# A minibinder for the strand surface of an Acholeplasmataceae phosphoesterase

A glutamate stands out at this site, an acidic side chain beside a stretch of strands rich in leucine and isoleucine. It belongs to our target, a phosphoesterase from Acholeplasmataceae, or possibly one domain of it, and the binder is an 80-residue miniprotein. All the structures and binding effects here are computed, and none has been measured.

Target sequence: MKILITGDIHGKLDLLEQVIEKHPDIDYHLNTGDLSISIKDISQNDIIAVKGNADIYVTLPESRILNIDNEVIYLTHGHIENVKYGLNKLREKAKLQKATICIFGHTHKPLIELYDDILYLNPGSLKEAQHLIHIL

Starting binder: MFLKNLNGSTRSELVTRAKINQAAANGGPKSKIRFRDKKDGREYLFKEFAKKDGSSNRAKFIDLETKEERELSIDEVEAV

At the start, the binder's first helix supplies most of the contact. Its Arg11 forms a salt bridge with that glutamate, the target's Glu71. Binder residues Leu14, Val15, Arg17 and Ala18 cover a patch formed by the target's Ile112, Glu113, Leu114 and Leu119, while the binder's Asn21 hydrogen-bonds to the backbone of Ile112. Mutations are always in the binder, and each mutant is built on the running best, initially this design.

## The N-terminal loop and first helix

The mutant with valine in place of Leu6 and leucine in place of Val15 is predicted to lose affinity. Leu6, in the loop, only grazes the target's His134, while Val15 rests against the target's Leu114. The mutant cannot be placed reliably on the target, so we cannot tell which mutation is responsible.

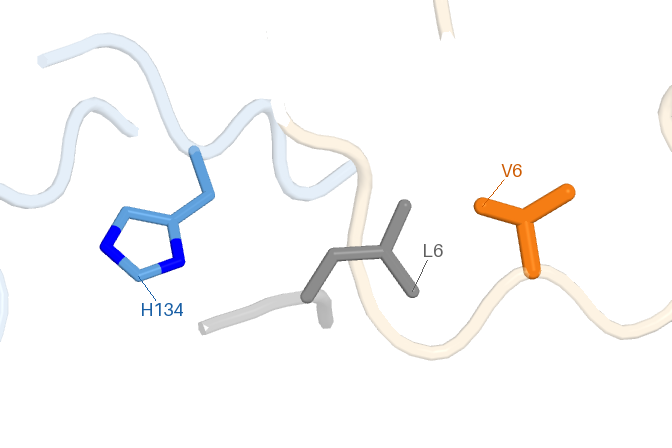
Valine in place of Leu6, laid onto the earlier pose near the target's His134, with the old side chain gray, the new one orange and target residues blue. The close-ups each come from a single predicted structure, whose polar contacts are dashed; only those that persist from model to model count as bonds in the text.

With tyrosine in place of Phe2 and isoleucine in place of Ala18, predicted affinity is greatly diminished. Phe2 has no steady contact, but Ala18 lies against the target's Ile112, Glu113 and Leu114. A branched side chain may not fit there, although the paired mutations and an uncertain pose leave that a guess.

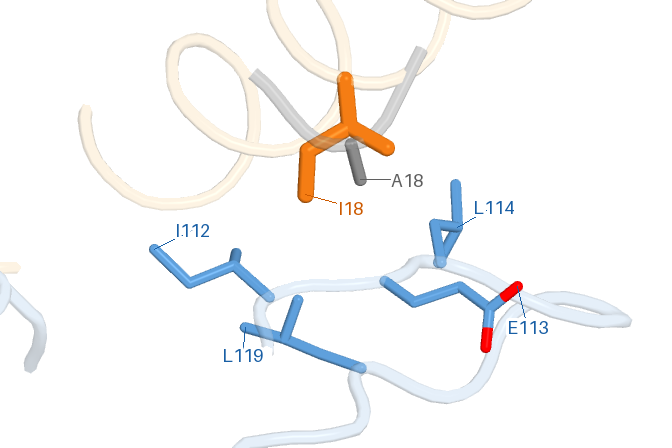
Isoleucine in place of Ala18, with the target's Ile112, Glu113, Leu114 and Leu119.

For tryptophan in place of Phe2, we'd expect binding on par with the running best's. The pose shifts, but neither ring finds a lasting partner on the target, and the mutation is not kept.

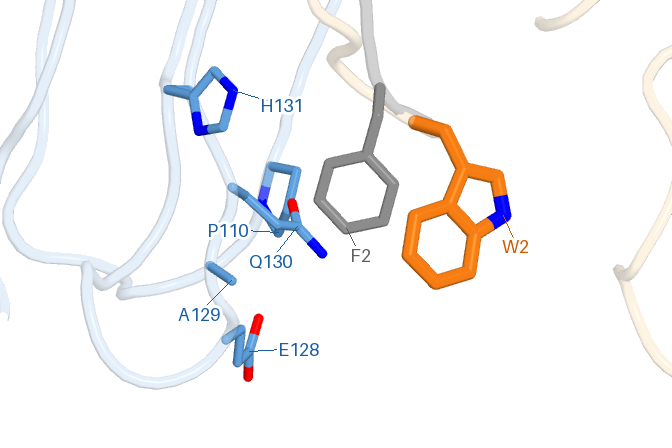
Tryptophan in place of Phe2, with the target's Pro110 and Glu128 through His131.

Asparagine in place of Leu6, together with phenylalanine in place of Asn21, is likely detrimental to binding. Phenylalanine's side chain cannot make Asn21's hydrogen bond to the target's Ile112 backbone. That is a plausible cost, but the pose is unreliable and position 6 changes too.

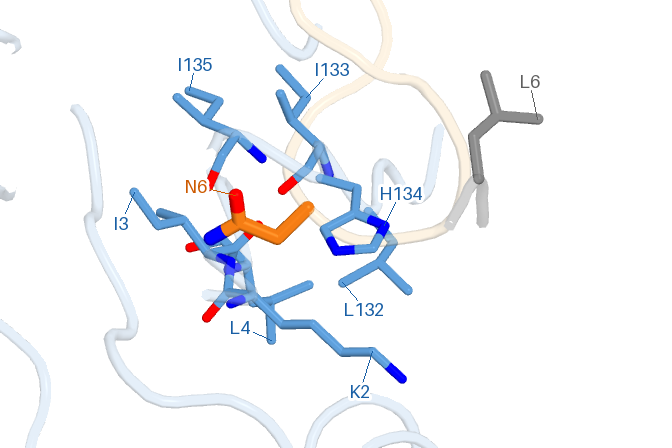
Asparagine in place of Leu6, laid onto the earlier pose, with the target's Lys2 through Leu4 and Leu132 through Ile135.

According to the model, methionine in place of Arg17 with threonine in place of Asp40 leaves binding about the same. Although the pose shifts, methionine leans on the target's Ile112 as arginine does, suggesting that this contact needs no charge. Position 40 has no steady contact either way, and the starting design remains the running best.

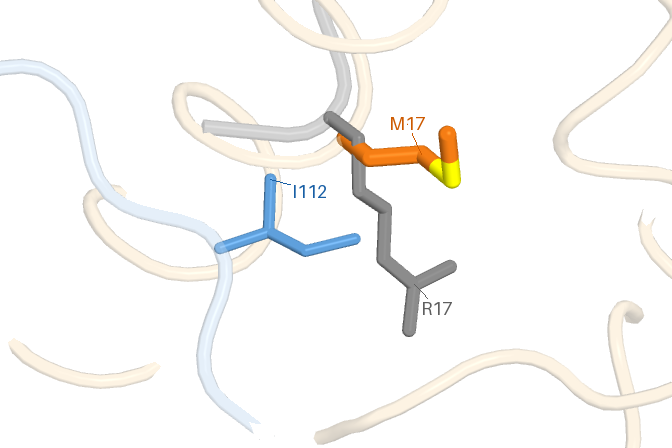
Methionine in place of Arg17, beside the target's Ile112.

## Position 11 and the target's Glu71

The mutant with glutamate in place of Arg11 is predicted to lose a great deal of affinity. Besides pairing with Glu71, the arginine hydrogen-bonds to the backbone of the target's Asp117 and lies against its Leu119. Glutamate would bring like charges together, and no dependable pose emerges.

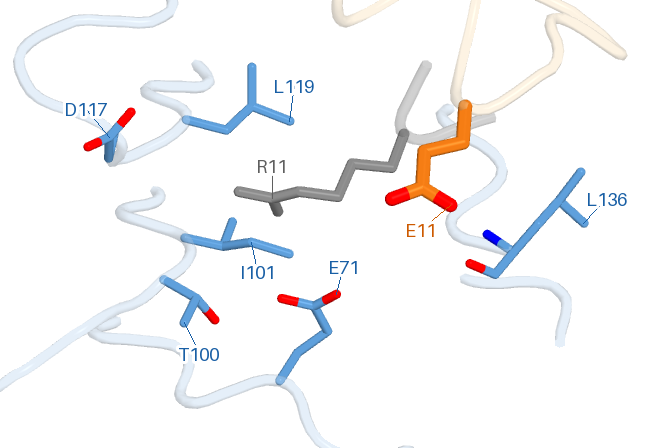
Glutamate in place of Arg11, with target residues including Glu71, Asp117 and Leu119.

With valine in place of Arg11 and glutamate in place of Arg17, computed affinity is again sharply diminished. Valine has neither the reach nor the charge for the salt bridge, and glutamate is a less natural neighbour for the target's Ile112. The pose is uncertain, and the two effects cannot be separated.

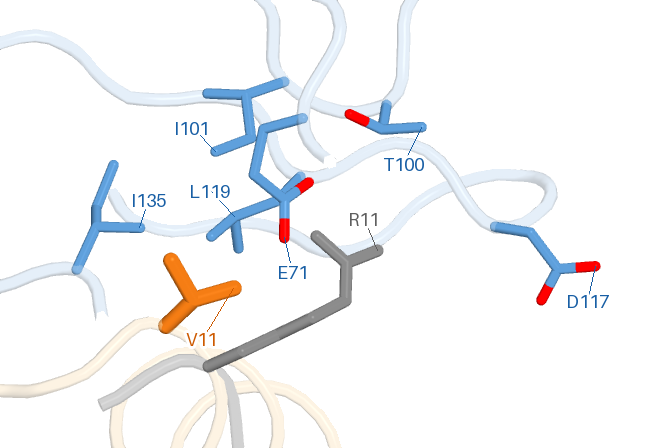
Valine in place of Arg11, with target residues including Glu71, Ile101 and Leu119.

For leucine in place of Arg11, we'd expect much weaker binding. Leucine could in principle preserve the nonpolar contact with the target's Leu119, yet this mutant also fails to settle convincingly. Since it introduces no repulsive charge, I infer that arginine's own polar interactions matter.

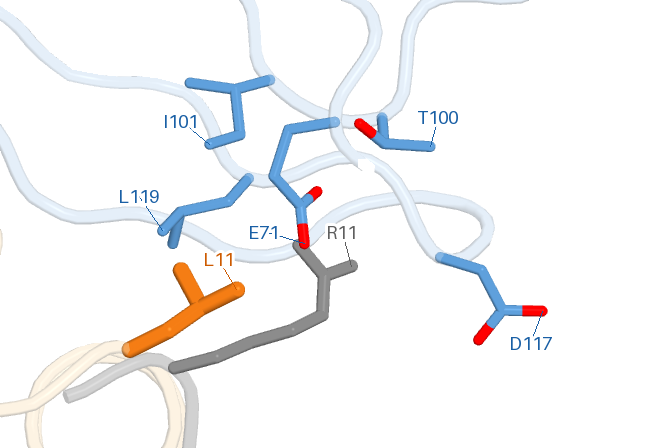
Leucine in place of Arg11, with the target's Glu71, Thr100, Ile101, Asp117 and Leu119.

## The loop along the target's C-terminal strand

Aspartate in place of Leu6, combined with leucine in place of Ser9, is likely beneficial for binding. The old residues merely brush the target's His134 and Leu136, respectively. In a shifted pose, Asp6 forms a salt bridge with the target's Lys22, and the backbone of Leu9 hydrogen-bonds to the target's Ile133, His134 and Ile135, much like a strand joining a sheet. The binder's Phe2 also reaches the target's Ile112. Either mutation could drive the gain, and both enter the new running best.

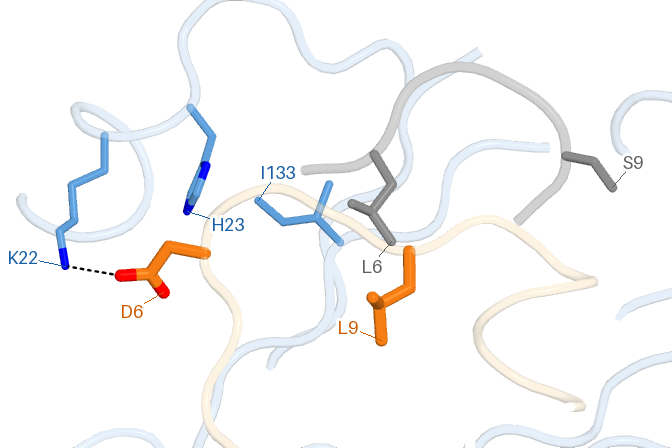
Aspartate in place of Leu6 and leucine in place of Ser9, with the old binder laid onto the new pose near the target's Lys22, His23 and Ile133.

According to the model, isoleucine in place of Leu9 with tyrosine in place of Arg11 decreases binding. Ile9 loses the backbone hydrogen bonds and only skims the target's strand. Tyr11 finds the target's Ile101 and Leu119 but gives up the Glu71 salt bridge, so either loss could be responsible.

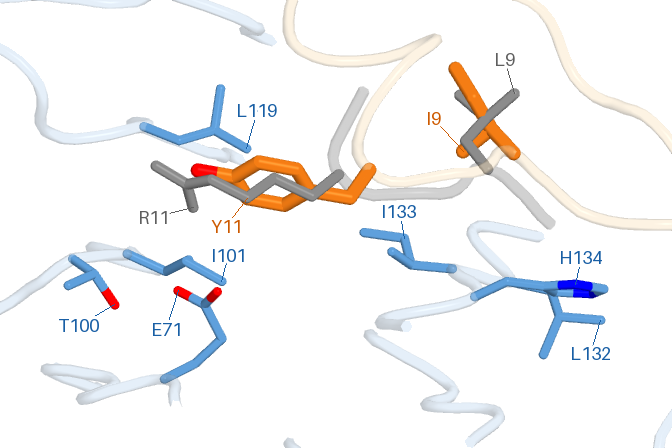
Tyrosine in place of Arg11 and isoleucine in place of Leu9, with target residues including Glu71, Ile101, Leu119 and His134.

The mutant with methionine in place of Lys4 and alanine in place of Arg17 is predicted to gain affinity. Lys4 lies against the target's Gln130, whereas Met4 lightly touches its Gln130, His131 and Ile133. Ala17 keeps the contact with the target's Ile112. Nearby, the binder's Leu3 settles onto the target's Pro110 as Phe2 leaves Pro110 and Ile112. Shedding charge beside a nonpolar surface may help, though neither mutation can be credited alone. Both are carried forward.

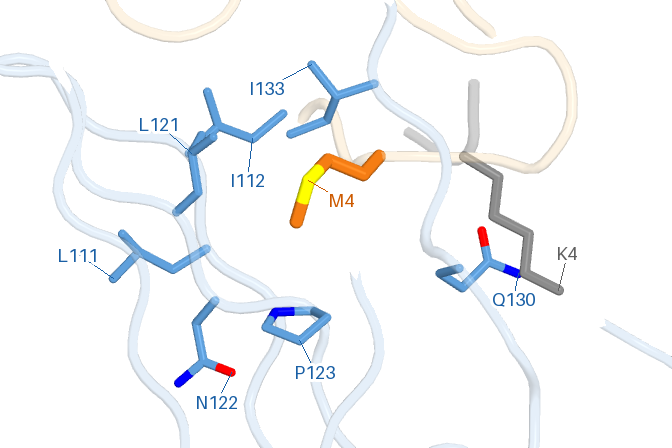
Methionine in place of Lys4, with the old binder laid onto the new pose, among target residues including Ile112, Leu121, Gln130 and Ile133.

With arginine in place of Leu3, predicted affinity improves, and this becomes the running best. Both side chains rest on the target's Pro110, which arginine can cover with its aliphatic stem. No new salt bridge appears, so the contacts do not explain the gain.

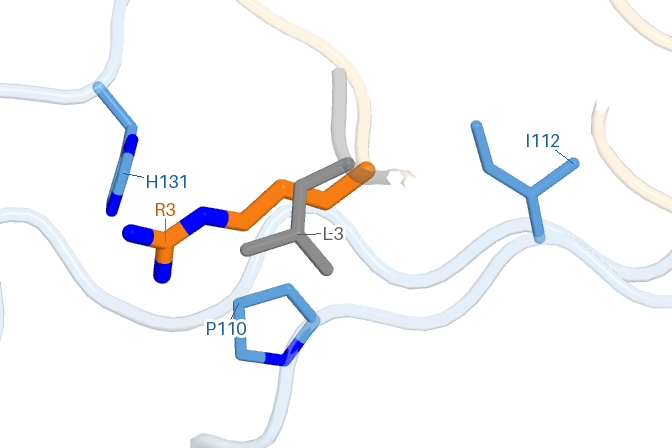
Arginine in place of Leu3, with the target's Pro110, Ile112 and His131.

For isoleucine in place of Leu9, now on its own, we'd expect far weaker binding. Leu9 pairs its backbone with the target's His134, and Ile9 looks well engaged too, hydrogen-bonding along Ile133 to Ile135 and touching Leu132. The binder's Met1 and Asp6 even gain contacts. However, its Arg3 leaves the target's Pro110 and its Met4 leaves Leu121, so branching close to the backbone may unsettle the rest of the loop.

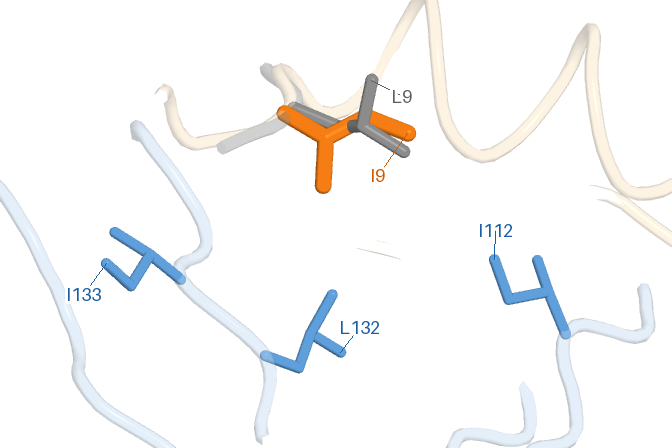
Isoleucine in place of Leu9, with the target's Ile112, Leu132 and Ile133.

Isoleucine in place of Arg3, with leucine in place of Asn5, is likely very detrimental to binding. Position 3 loses its hold on the target's Pro110, and position 5, already light against the target's Leu132 through His134, now grazes only Leu132. The binder's Met4 again parts from the target's Leu121. The added hydrophobicity seems to come with a more loosely seated loop.

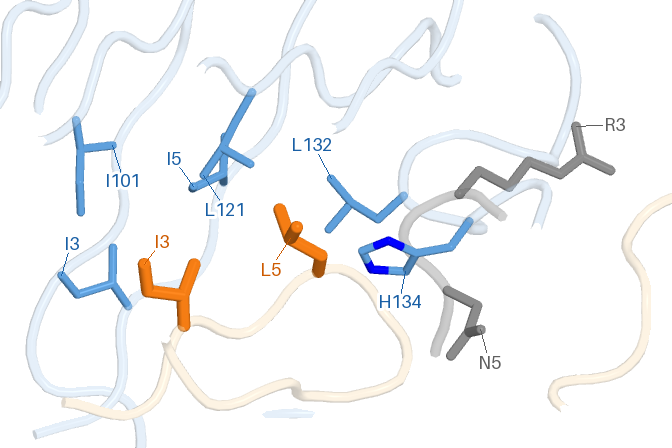
Isoleucine in place of Arg3 and leucine in place of Asn5, with the old binder laid onto the new pose, near target residues including Leu121, Leu132 and His134.

According to the model, leucine in place of Thr10 leaves binding essentially unaffected. Leucine adds the target's His134 to threonine's contact with Leu136. The binder's Arg11 gains a backbone hydrogen bond to His134 and its Leu14 reaches Ile133, while its Val15 loses Leu119. These changes may offset one another, and Thr10 stays.

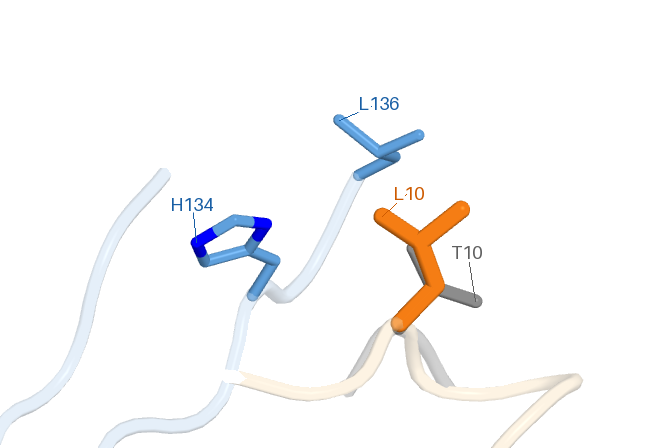
Leucine in place of Thr10, with the target's His134 and Leu136.

## In and around the first helix

The mutant with tryptophan in place of Arg11 is predicted to lose affinity. The indole lies against the target's Ile3, Glu71, Ile73 and Ile101, and the binder's Lys19 picks up the target's Leu114. This broader packing apparently cannot make up for arginine's salt bridge and its contact with Leu119.

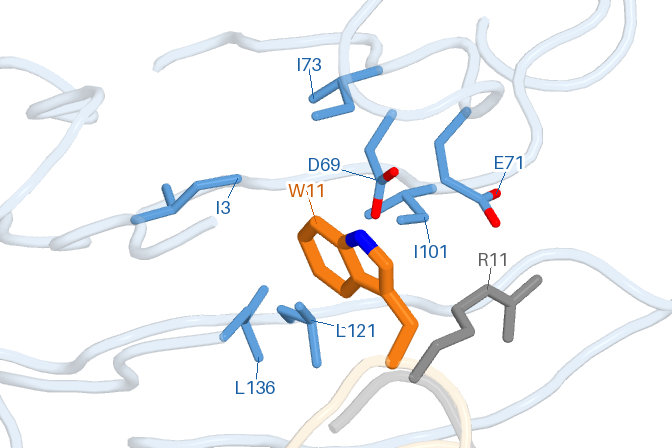
Tryptophan in place of Arg11, with target residues including Ile3, Glu71, Ile73 and Ile101.

With aspartate in place of Ser56, computed affinity improves, giving a new running best. Neither residue in this outlying loop makes steady contact with the target. An effect on the binder's fold or overall charge is conceivable, but the contacts offer no explanation.

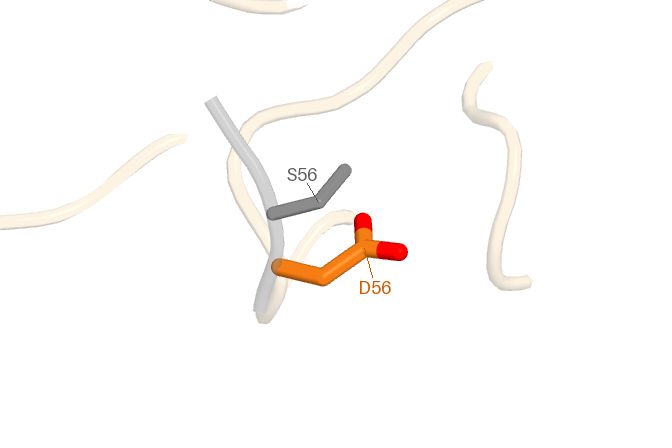
Aspartate in place of Ser56, with no target residue close enough to draw.

For aspartate in place of Glu13, we'd expect weaker binding. Neither side chain engages the target, and the only contact gained is between the binder's Asp6 and the target's His23. Aspartate is a poorer helix former than glutamate, which may be the cost here.

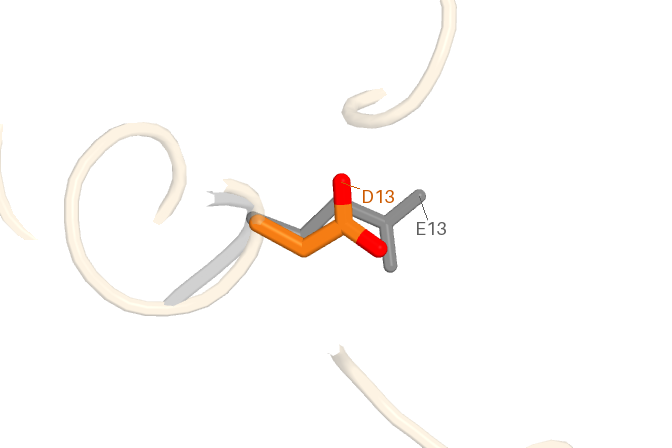
Aspartate in place of Glu13, with no target residue close enough to draw.

Isoleucine in place of Leu9, in this newer background, is likely detrimental to binding. The backbone hydrogen bond moves from the target's His134 to its Ile135. As before, isoleucine seems to change how the loop sits along the strand, and leucine stays.

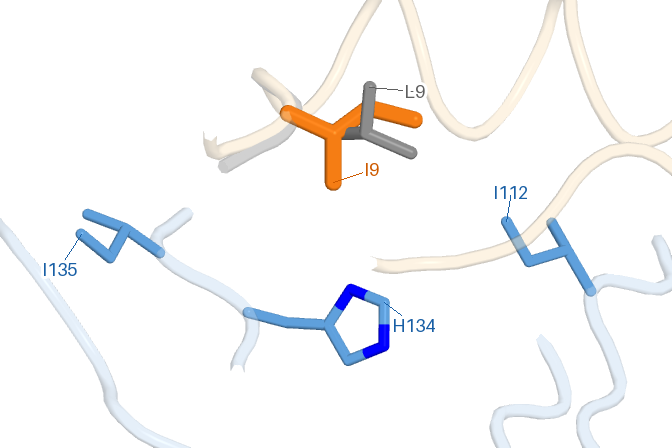
Isoleucine in place of Leu9, with the target's Ile112, His134 and Ile135.

## The interface as a whole

The best design overall carries Arg3, Met4, Asp6, Leu9, Ala17 and Asp56. It is predicted to bind far better than the starting design, with a confidently modelled interface.

Final binder: MFRMNDNGLTRSELVTAAKINQAAANGGPKSKIRFRDKKDGREYLFKEFAKKDGSDNRAKFIDLETKEERELSIDEVEAV

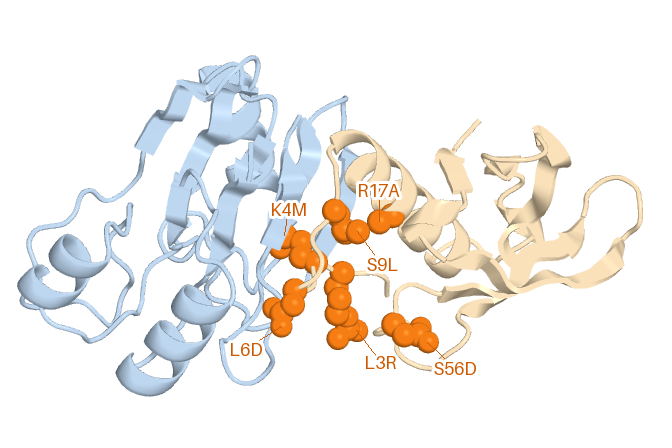
The final complex, with the target pale blue, the binder pale orange and the side chains that differ from the start as orange spheres.

The predictions favor a helix over the target's hydrophobic strands, with arginine at binder position 11 to pair with the target's Glu71. Along that helix, the binder's Leu14 and Val15 provide nonpolar cover for the patch around the target's Ile112, Leu119 and Leu121. Alanine serves at positions 17 and 18, and Asn21 hydrogen-bonds to the target's backbone, although none of these helix positions beyond 11 is tested alone.

In the binder's loop, they favor arginine at 3 against the target's Pro110 and aspartate at 6 opposite its Lys22. Methionine suits position 4, where it ends up among the target's Ile112, Leu121, Asn122 and Ile133. The binder's Asn5 and Leu9 pair their backbones with the target's Leu132 and His134, respectively. Away from the contact surface, aspartate is preferred at 56 for reasons that remain unclear.

The predictions argue against acidic, aliphatic or aromatic replacements for Arg11, isoleucine at 9 and aspartate at 13, and more tentatively against bulk at 18 or 21. Extra hydrophobic contact brings no predicted benefit in these mutants when it costs the salt bridge or unseats the loop.